# Antibody substitutions at the surface of a MoaD/ThiS family protein

The binding site on this MoaD/ThiS family protein, from a Candidatus Bathyarchaeota archaeon, posed a problem of mixed chemistry. Nonpolar side chains lay among hydroxyl groups and charges of both signs, so a binder had to cover the former without leaving the latter unpartnered. Every structure and binding outcome described here was computed, not measured.

Target: MEIKVRYFTTLRELAQCVEEEFKLEDDICLEDLIEIIVSKYGDEARRYLYTDENQRIIDPSVRFLINGKDSKVIQGLKTKLKDGDTIAIIPPIGGG

Starting antibody Fv: VH: QVQLVQSGAEVKKPGSSVKVSCKASGGSYILKEASWVRQAPGQGLEWMGGILIDAGLTNYAQKFQGRVTITADESSAYMELSSLRSEDTAVYYCATIDPRVFFNFFAYWGQGTLVTVSS VL: DIQMTQSPSTLSASVGDRVTITCRASQNIGRNLAWYQQKPGKAPNLLIYKATSLHTGVPSRFSGSGSGTEFTLTISSLQPDDLATYYCQQRLEDTTFGQGTKVEVK

Here is the predicted structure of the unmutated complex.
Amino acid sequence: MEIKVRYFTTLRELAQCVEEEFKLEDDICLEDLIEIIVSKYGDEARRYLYTDENQRIIDPSVRFLINGKDSKVIQGLKTKLKDGDTIAIIPPIGGG
Amino acid sequence: QVQLVQSGAEVKKPGSSVKVSCKASGGSYILKEASWVRQAPGQGLEWMGGILIDAGLTNYAQKFQGRVTITADESSAYMELSSLRSEDTAVYYCATIDPRVFFNFFAYWGQGTLVTVSS
Amino acid sequence: DIQMTQSPSTLSASVGDRVTITCRASQNIGRNLAWYQQKPGKAPNLLIYKATSLHTGVPSRFSGSGSGTEFTLTISSLQPDDLATYYCQQRLEDTTFGQGTKVEVK
Repeated sequence: MEIKVRYFTTLRELAQCVEEEFKLEDDICLEDLIEIIVSKYGDEARRYLYTDENQRIIDPSVRFLINGKDSKVIQGLKTKLKDGDTIAIIPPIGGG
Repeated sequence: QVQLVQSGAEVKKPGSSVKVSCKASGGSYILKEASWVRQAPGQGLEWMGGILIDAGLTNYAQKFQGRVTITADESSAYMELSSLRSEDTAVYYCATIDPRVFFNFFAYWGQGTLVTVSS
Repeated sequence: DIQMTQSPSTLSASVGDRVTITCRASQNIGRNLAWYQQKPGKAPNLLIYKATSLHTGVPSRFSGSGSGTEFTLTISSLQPDDLATYYCQQRLEDTTFGQGTKVEVK
């Protein structure tokens, strides 16, 4: 499946792009996508997206929108991704 | 380093509006987000809202919803507060993150703008 | 919404004292907490980010600890320049500040 990821502020500066396409296996959840992004961009992305670098615990202050909808109102980090989904990674500006 | 320079002090009558500006400067810095924080005399800091400029996404604190409007361009942010009351007398700060570091806390603050609401 | 409660509201200490300020969150915020220093007539300055990390240029006598709901700012040896009001701030979803702790010199 193909997934678009949109970056803002710090992640946009780190990735040096506004958005990026990923070709992924079927049956990938949001949590898996986040680790793929972290693996691609290294320790700086890990420090930004994870609360604890060693335990891969996602920072709860970072919001993930799936096709404009907050992932927390779907299945959170366990939300399964579909072909053509757009994921926006939003810094903590207080909602969205 | 980033510097945030705000517009000057204002004296307003109850029922009017005020618009405070905040200009980012310091080399080639481009403002990515901005928040507005006010402080009434002798009181603490109160977050009013913010804008994620990259997305054009705004968020307002509940108590200011409907009275505050936050806008921005690449170098400046603006906060407009309508239906002013004497309780809105405060220093208004703009604040932003440092996009070169990997956390989302206010590393840079403007000098503050005193808004006085009196008859 | 997440409420931040600081204690004490005011504290008086001598130069050289160890000063401890606490901040309690109404729910688990992980490490999404910052500490700010504000001197009279000035804008706040960032001291500590992510609960424990010292911001660039901040003296090493400042330290932060805690996670979850309980957080502490410590000044190991109070200096005259540390006379200020200190605020904690959460940024989990909304942004809220503690009510502030005014540090005075005896």

HC and LC mark the antibody's heavy and light chains, each numbered sequentially; residues without a chain label belong to the target.

In the starting model, HC Leu52 lay against Phe8, Ile90, Pro91 and Ile93. Salt bridges joined HC Asp54 to Arg12 and LC Lys50 to Asp59. Each mutant was made from, and compared with, the best design so far, called the incumbent.

## HC L31Y

What HC L31Y produced was essentially unaltered predicted binding. Neither leucine nor tyrosine at this CDR-H1 position kept steady contact with the target, which probably explains the indifference. HC Asp54 lost its hydrogen bond to the Thr9 backbone, and the starting design remained the incumbent.

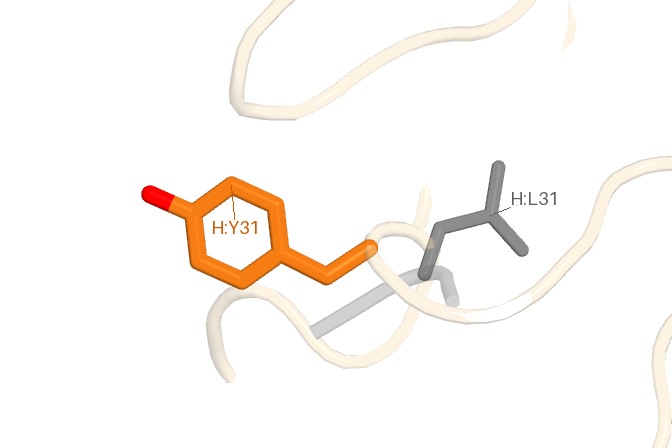
HC L31Y, with the old side chain gray and the new one orange; target residues, blue in these close-ups, are too distant to appear here. Only one of the repeated predictions is pictured each time, with dashes for its possible hydrogen bonds; some don't hold up in repeat predictions, and the text doesn't count them.

## HC V101W/F102L

In silico, the affinity of HC V101W/F102L declined relative to the incumbent. In CDR-H3, HC Val101 had grazed Thr10, while HC Phe102 had rested on Thr10 and Glu44. The mutant could not be placed reliably and was dropped. Added tryptophan bulk or the missing phenyl ring might have been responsible.

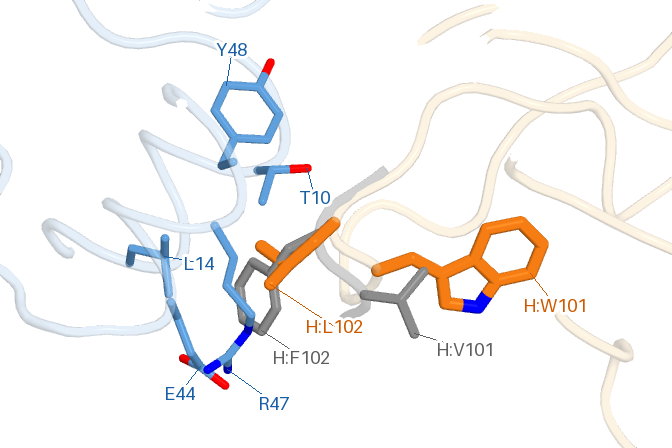
HC V101W/F102L near Thr10, Leu14, Glu44, Arg47 and Tyr48.

## LC N32R

In this model, LC N32R appeared to leave the antibody worse at binding. LC Asn32, in CDR-L1, had hydrogen-bonded to Asp59 and Ser61. Arginine might seem a natural partner for aspartate, but no dependable pose emerged, perhaps because it was too long for a place suited to a short amide. The incumbent stayed.

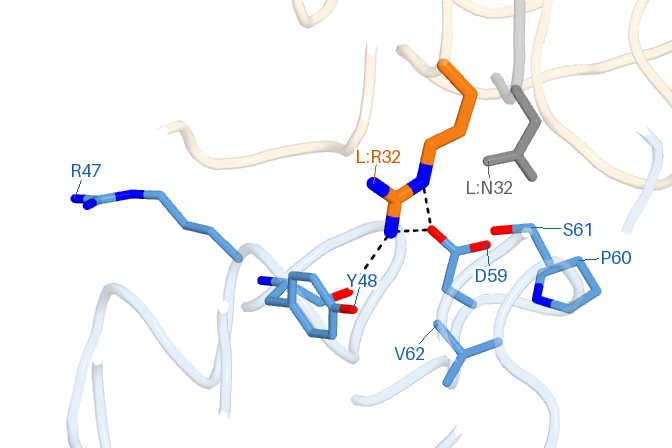
LC N32R with Arg47, Tyr48 and the stretch from Asp59 to Val62.

## HC N104D/LC L92V

With HC N104D/LC L92V, the modelled complex strengthened greatly. HC Asn104, in CDR-H3, had simply leaned on Pro92. Aspartate kept that contact, packed against Tyr48 and hydrogen-bonded to Thr10 and Tyr48, plausibly because a carboxylate is a strong acceptor for hydroxyl groups.

In CDR-L3, LC Leu92 had covered Pro60 and Ser61; valine retained Pro60 and made a backbone hydrogen bond to Arg63. Elsewhere, HC Leu57 met Ile90 and HC Asn59 bonded to the Gly95 backbone, while HC Asp54 lost its bond to Thr9. The credit belonged to the pair, and both substitutions were carried forward.

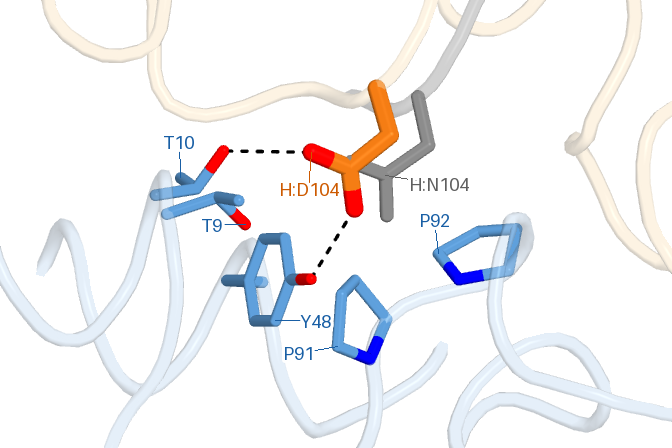
HC N104D among Thr9, Thr10, Tyr48, Pro91 and Pro92.

## HC L31Y/I51W

Predicted binding after HC L31Y/I51W was stronger. HC Leu31 had lacked a steady partner, but tyrosine now lay against Arg12, whose guanidinium group suits an aromatic face. HC position 51, in CDR-H2, only brushed Ile93 as either isoleucine or tryptophan.

HC Phe103 gained packing on Tyr48, LC Arg31 made a backbone hydrogen bond to Thr51, and HC Lys32 no longer sat near the like charge of Arg12. HC Phe102 and HC Asp104 lost their packing and hydrogen bond, respectively, with Thr10. Since L31Y alone had been neutral in the starting design, its benefit, if any, seemed to depend on context. This mutant became the incumbent.

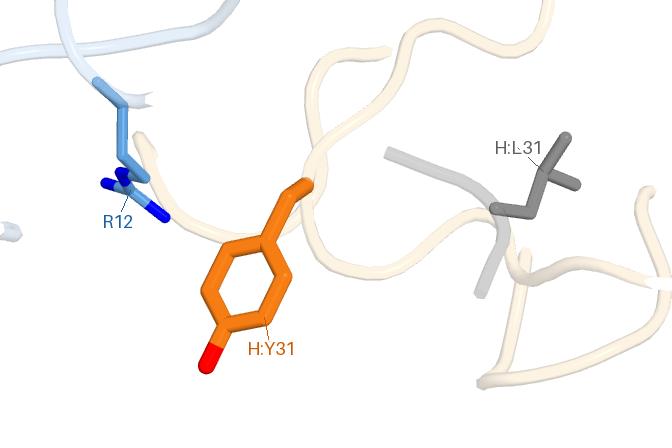
HC L31Y beside Arg12, with the old binder superimposed on the new pose.

## HC D54N/A55P

The computed verdict on HC D54N/A55P was severe destabilization of binding. In CDR-H2, HC Asp54 had formed the salt bridge with Arg12, and HC Ala55 had touched Phe8. No trustworthy pose remained. Asparagine removed the charge and proline restricted the backbone, either of which could have hurt. The pair was discarded.

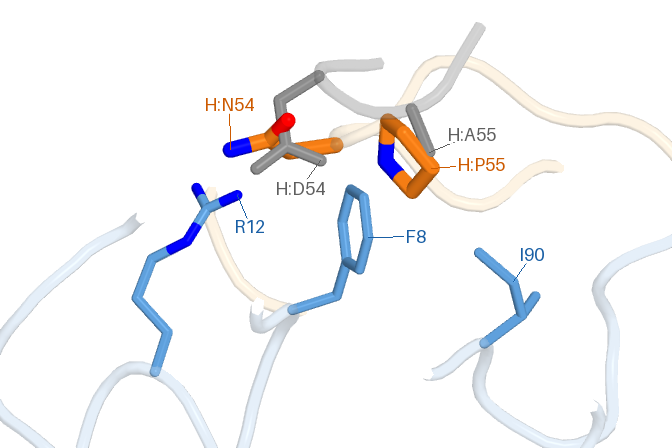
HC D54N/A55P near Phe8, Arg12 and Ile90.

## HC L57Y/F102L

What HC L57Y/F102L produced was much weaker predicted binding. Tyrosine at HC 57, in CDR-H2, packed on Ile90 as leucine had. HC Leu102 reached Thr10 and Glu44, where the incumbent's phenylalanine had no steady contact. HC Asn59 lost its bond to Gly95, but the contacts hardly explained so large a decline. Neither substitution was kept.

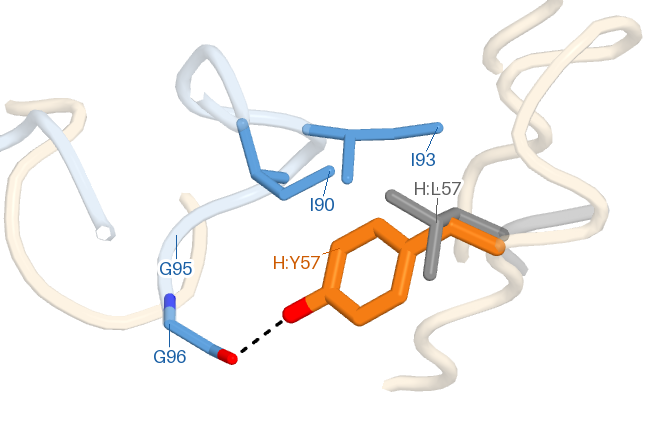
HC L57Y with Ile90, Ile93, Gly95 and Gly96.

## LC R91Q

In silico, the affinity of LC R91Q fell far below the incumbent's. Both side chains at this CDR-L3 position packed on Pro92, so the visible losses lay elsewhere: HC Tyr31 left Arg12, LC Arg31 released Thr51, and LC Lys50 lost a hydrogen bond to the Arg47 backbone. Arginine's length or charge may have helped set the overall pose, and it was retained.

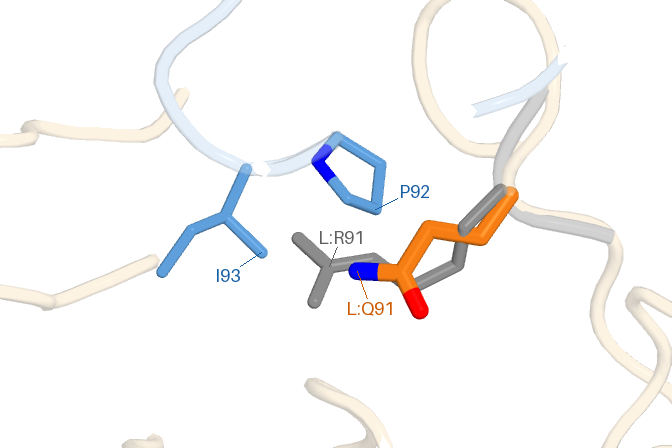
LC R91Q next to Pro92 and Ile93.

## HC G50R/LC N32S

In this model, HC G50R/LC N32S appeared to leave the antibody far worse at binding. HC Gly50, in CDR-H2, had just skimmed Ile93, and LC Asn32 had packed against and hydrogen-bonded to Ser61. The mutant's placement was uncertain, and it was set aside. Arginine may have crowded a nonpolar spot, or serine may have fallen short of its partner.

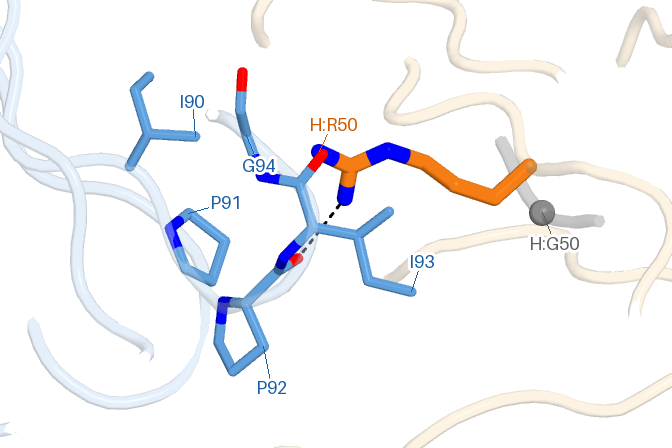
HC G50R facing the stretch from Ile90 to Gly94.

## HC L52F/LC D94V

Owing to HC L52F/LC D94V, the predicted complex weakened sharply. HC Leu52, in CDR-H2, had nestled among Phe8, Thr9, Pro91 and Ile93, whereas LC Asp94, in CDR-L3, had only grazed Gly95 and Gly96. No convincing pose was obtained. A rigid ring might have fitted poorly in leucine's place, though the lost aspartate could also have mattered. The incumbent stood.

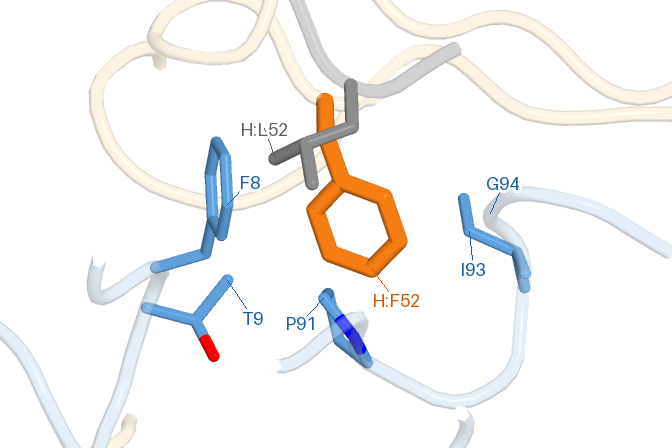
HC L52F among Phe8, Thr9, Pro91, Ile93 and Gly94.

## LC V92L/D94G

Computed binding after LC V92L/D94G was much weaker. The restored leucine touched Pro60 and Ser61 just as valine had, while glycine gave up the faint contact with Gly95 and Gly96. Hydrogen bonds from HC Asn59 to Gly95, LC Arg31 to Thr51 and LC Lys50 to Arg47 disappeared. Altered CDR-L3 shape or flexibility may have shifted the interface, and neither change was adopted.

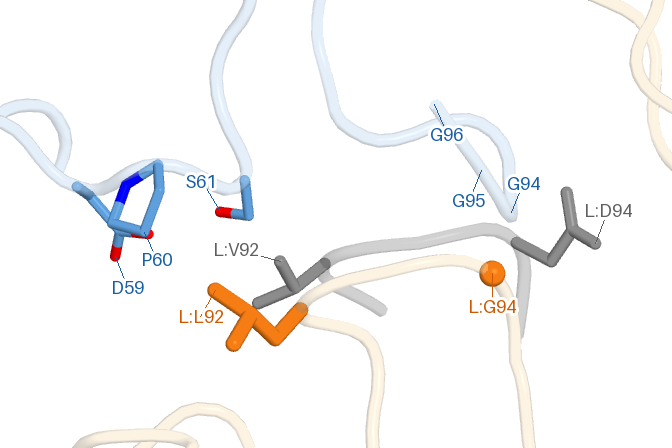
LC V92L/D94G with Asp59 to Ser61 and Gly94 to Gly96.

## HC D104S/LC Y49K

HC D104S/LC Y49K was predicted to be strongly destabilizing for binding. In the incumbent, HC Asp104 had hydrogen-bonded to Thr9 and Tyr48 and packed on Tyr48 and Pro92; the framework residue LC Tyr49 had lightly touched Arg47. The mutant had no reliable pose and was dropped. Serine lacked aspartate's reach and charge, and lysine risked repelling Arg47, so either was a plausible cause.

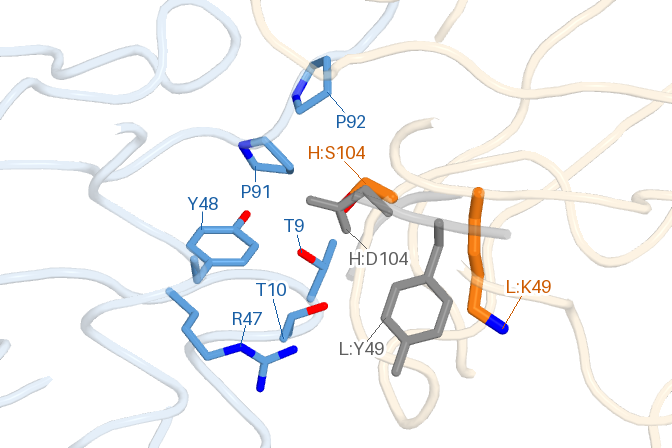
HC D104S/LC Y49K with Thr9, Thr10, Arg47, Tyr48, Pro91 and Pro92.

## HC L57Y/F102Y

What HC L57Y/F102Y produced was about the same predicted binding. HC Tyr57 extended leucine's contact with Ile90 to Phe8 and Gly94, while neither ring at HC 102 steadily touched the target. Broader packing brought no net gain, so the incumbent stayed. The contrast with L57Y/F102L suggested that HC Leu102 had been the main liability there.

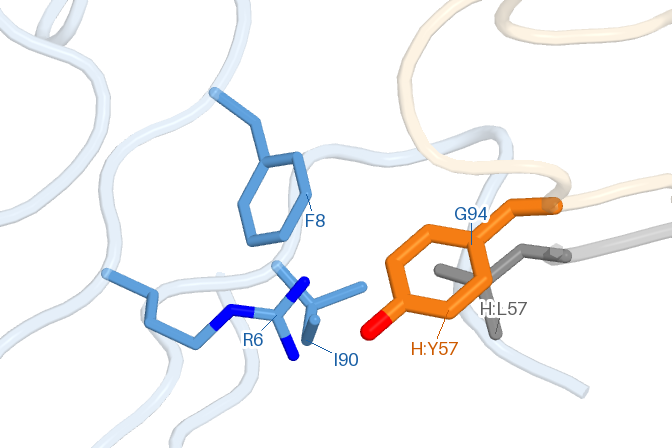
HC L57Y beside Arg6, Phe8, Ile90 and Gly94.

## HC D104F

In silico, the affinity of HC D104F declined steeply. Phenylalanine packed on Tyr48, Ser61, Pro91 and Pro92 but could not reproduce aspartate's hydrogen bonds to Thr9 and Tyr48. The light chain also lost its bonds to Thr51 and the Arg47 backbone. Satisfying the hydroxyl groups apparently mattered more than covering extra surface, and aspartate was kept.

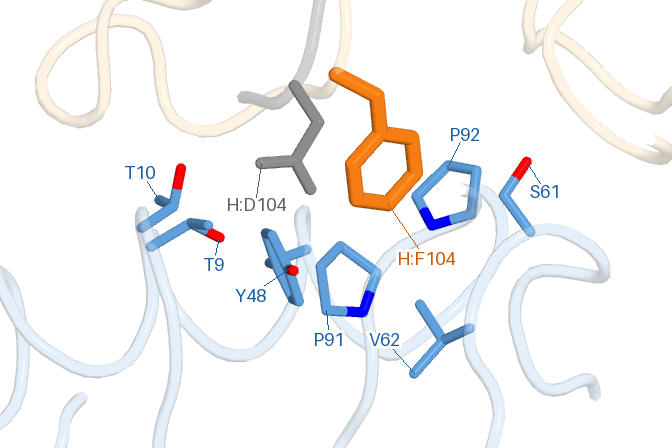
HC D104F among Thr9, Thr10, Tyr48, Ser61, Val62, Pro91 and Pro92.

## LC Y49N

In this model, LC Y49N appeared to leave the antibody much worse at binding. Asparagine lost tyrosine's slight contact with Arg47. More tellingly, HC Phe103 came away from Arg47 and Tyr48, although HC Phe102 and HC Asp104 regained Thr10. The framework ring may therefore have supported CDR-H3 from across the chain boundary. It stayed in the design.

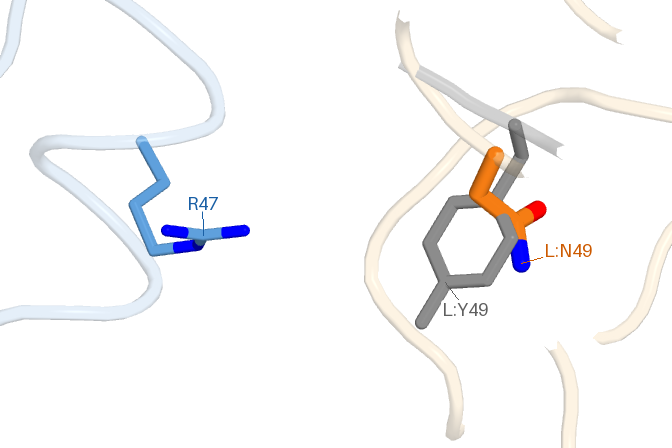
LC Y49N near Arg47.

## HC F102Y

Owing to HC F102Y, the modelled complex strengthened. Neither ring made steady target contact, and HC Asn59 lost its bond to Gly95, so the contacts did not explain the gain. The added hydroxyl may have suited an exposed position or influenced the loop's shape. Because L57Y/F102Y had been neutral, HC Tyr57 seemed to offset this benefit. The mutant became the incumbent.

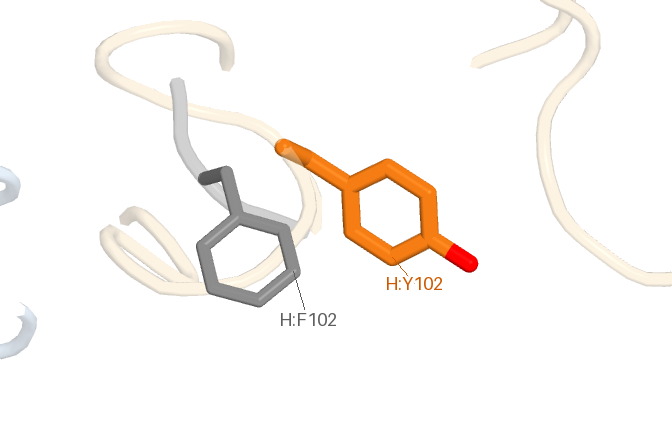
HC F102Y, with the old binder superimposed on the new pose and no target residue near enough to show.

## The resulting design

The best design overall carried HC L31Y/I51W/F102Y/N104D and LC L92V. It was predicted to bind far better than the starting antibody, with a confidently modelled interface.

Final sequence: VH: QVQLVQSGAEVKKPGSSVKVSCKASGGSYIYKEASWVRQAPGQGLEWMGGWLIDAGLTNYAQKFQGRVTITADESSAYMELSSLRSEDTAVYYCATIDPRVYFDFFAYWGQGTLVTVSS VL: DIQMTQSPSTLSASVGDRVTITCRASQNIGRNLAWYQQKPGKAPNLLIYKATSLHTGVPSRFSGSGSGTEFTLTISSLQPDDLATYYCQQRVEDTTFGQGTKVEVK

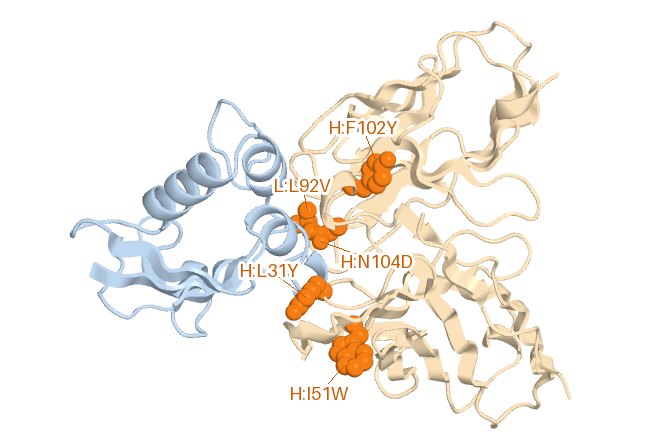
The final complex, with the target pale blue, the binder pale orange and the side chains that differ from the start as orange spheres.

## What the target asked of a binder

The predictions favored a carboxylate at HC 104, accepting hydrogen bonds from Thr9 and Tyr48 beside Pro92. Around it, HC Phe103 covered Thr10, Arg47 and Tyr48, apparently supported by LC Tyr49, while HC Pro99 and HC Arg100 engaged Glu13. The nonpolar patch of Phe8 and Ile93 was met by modest aliphatic side chains, HC Leu52 and HC Ala55, and Arg12 by the ring of HC Tyr31. Tyrosine was preferred at HC 102 despite its lack of steady contact.

On the light chain, the models favored arginine at LC 91 against Pro92 and a short amide at LC 32 for Ser61. LC Lys50 supplied a positive partner for Asp59, and the compact LC Val92 covered Pro60 and Ser61.

The clearest things to avoid were phenylalanine at HC 104, glutamine at LC 91, asparagine at LC 49 and arginine at LC 32. Paired substitutions also cautioned, less decisively, against leucine at HC 102, added bulk at HC 50 or 52, and removal of HC Asp54 or LC Asp94. Overall, predicted binding seemed to depend more on matched polar groups and well-supported loops than on wider packing.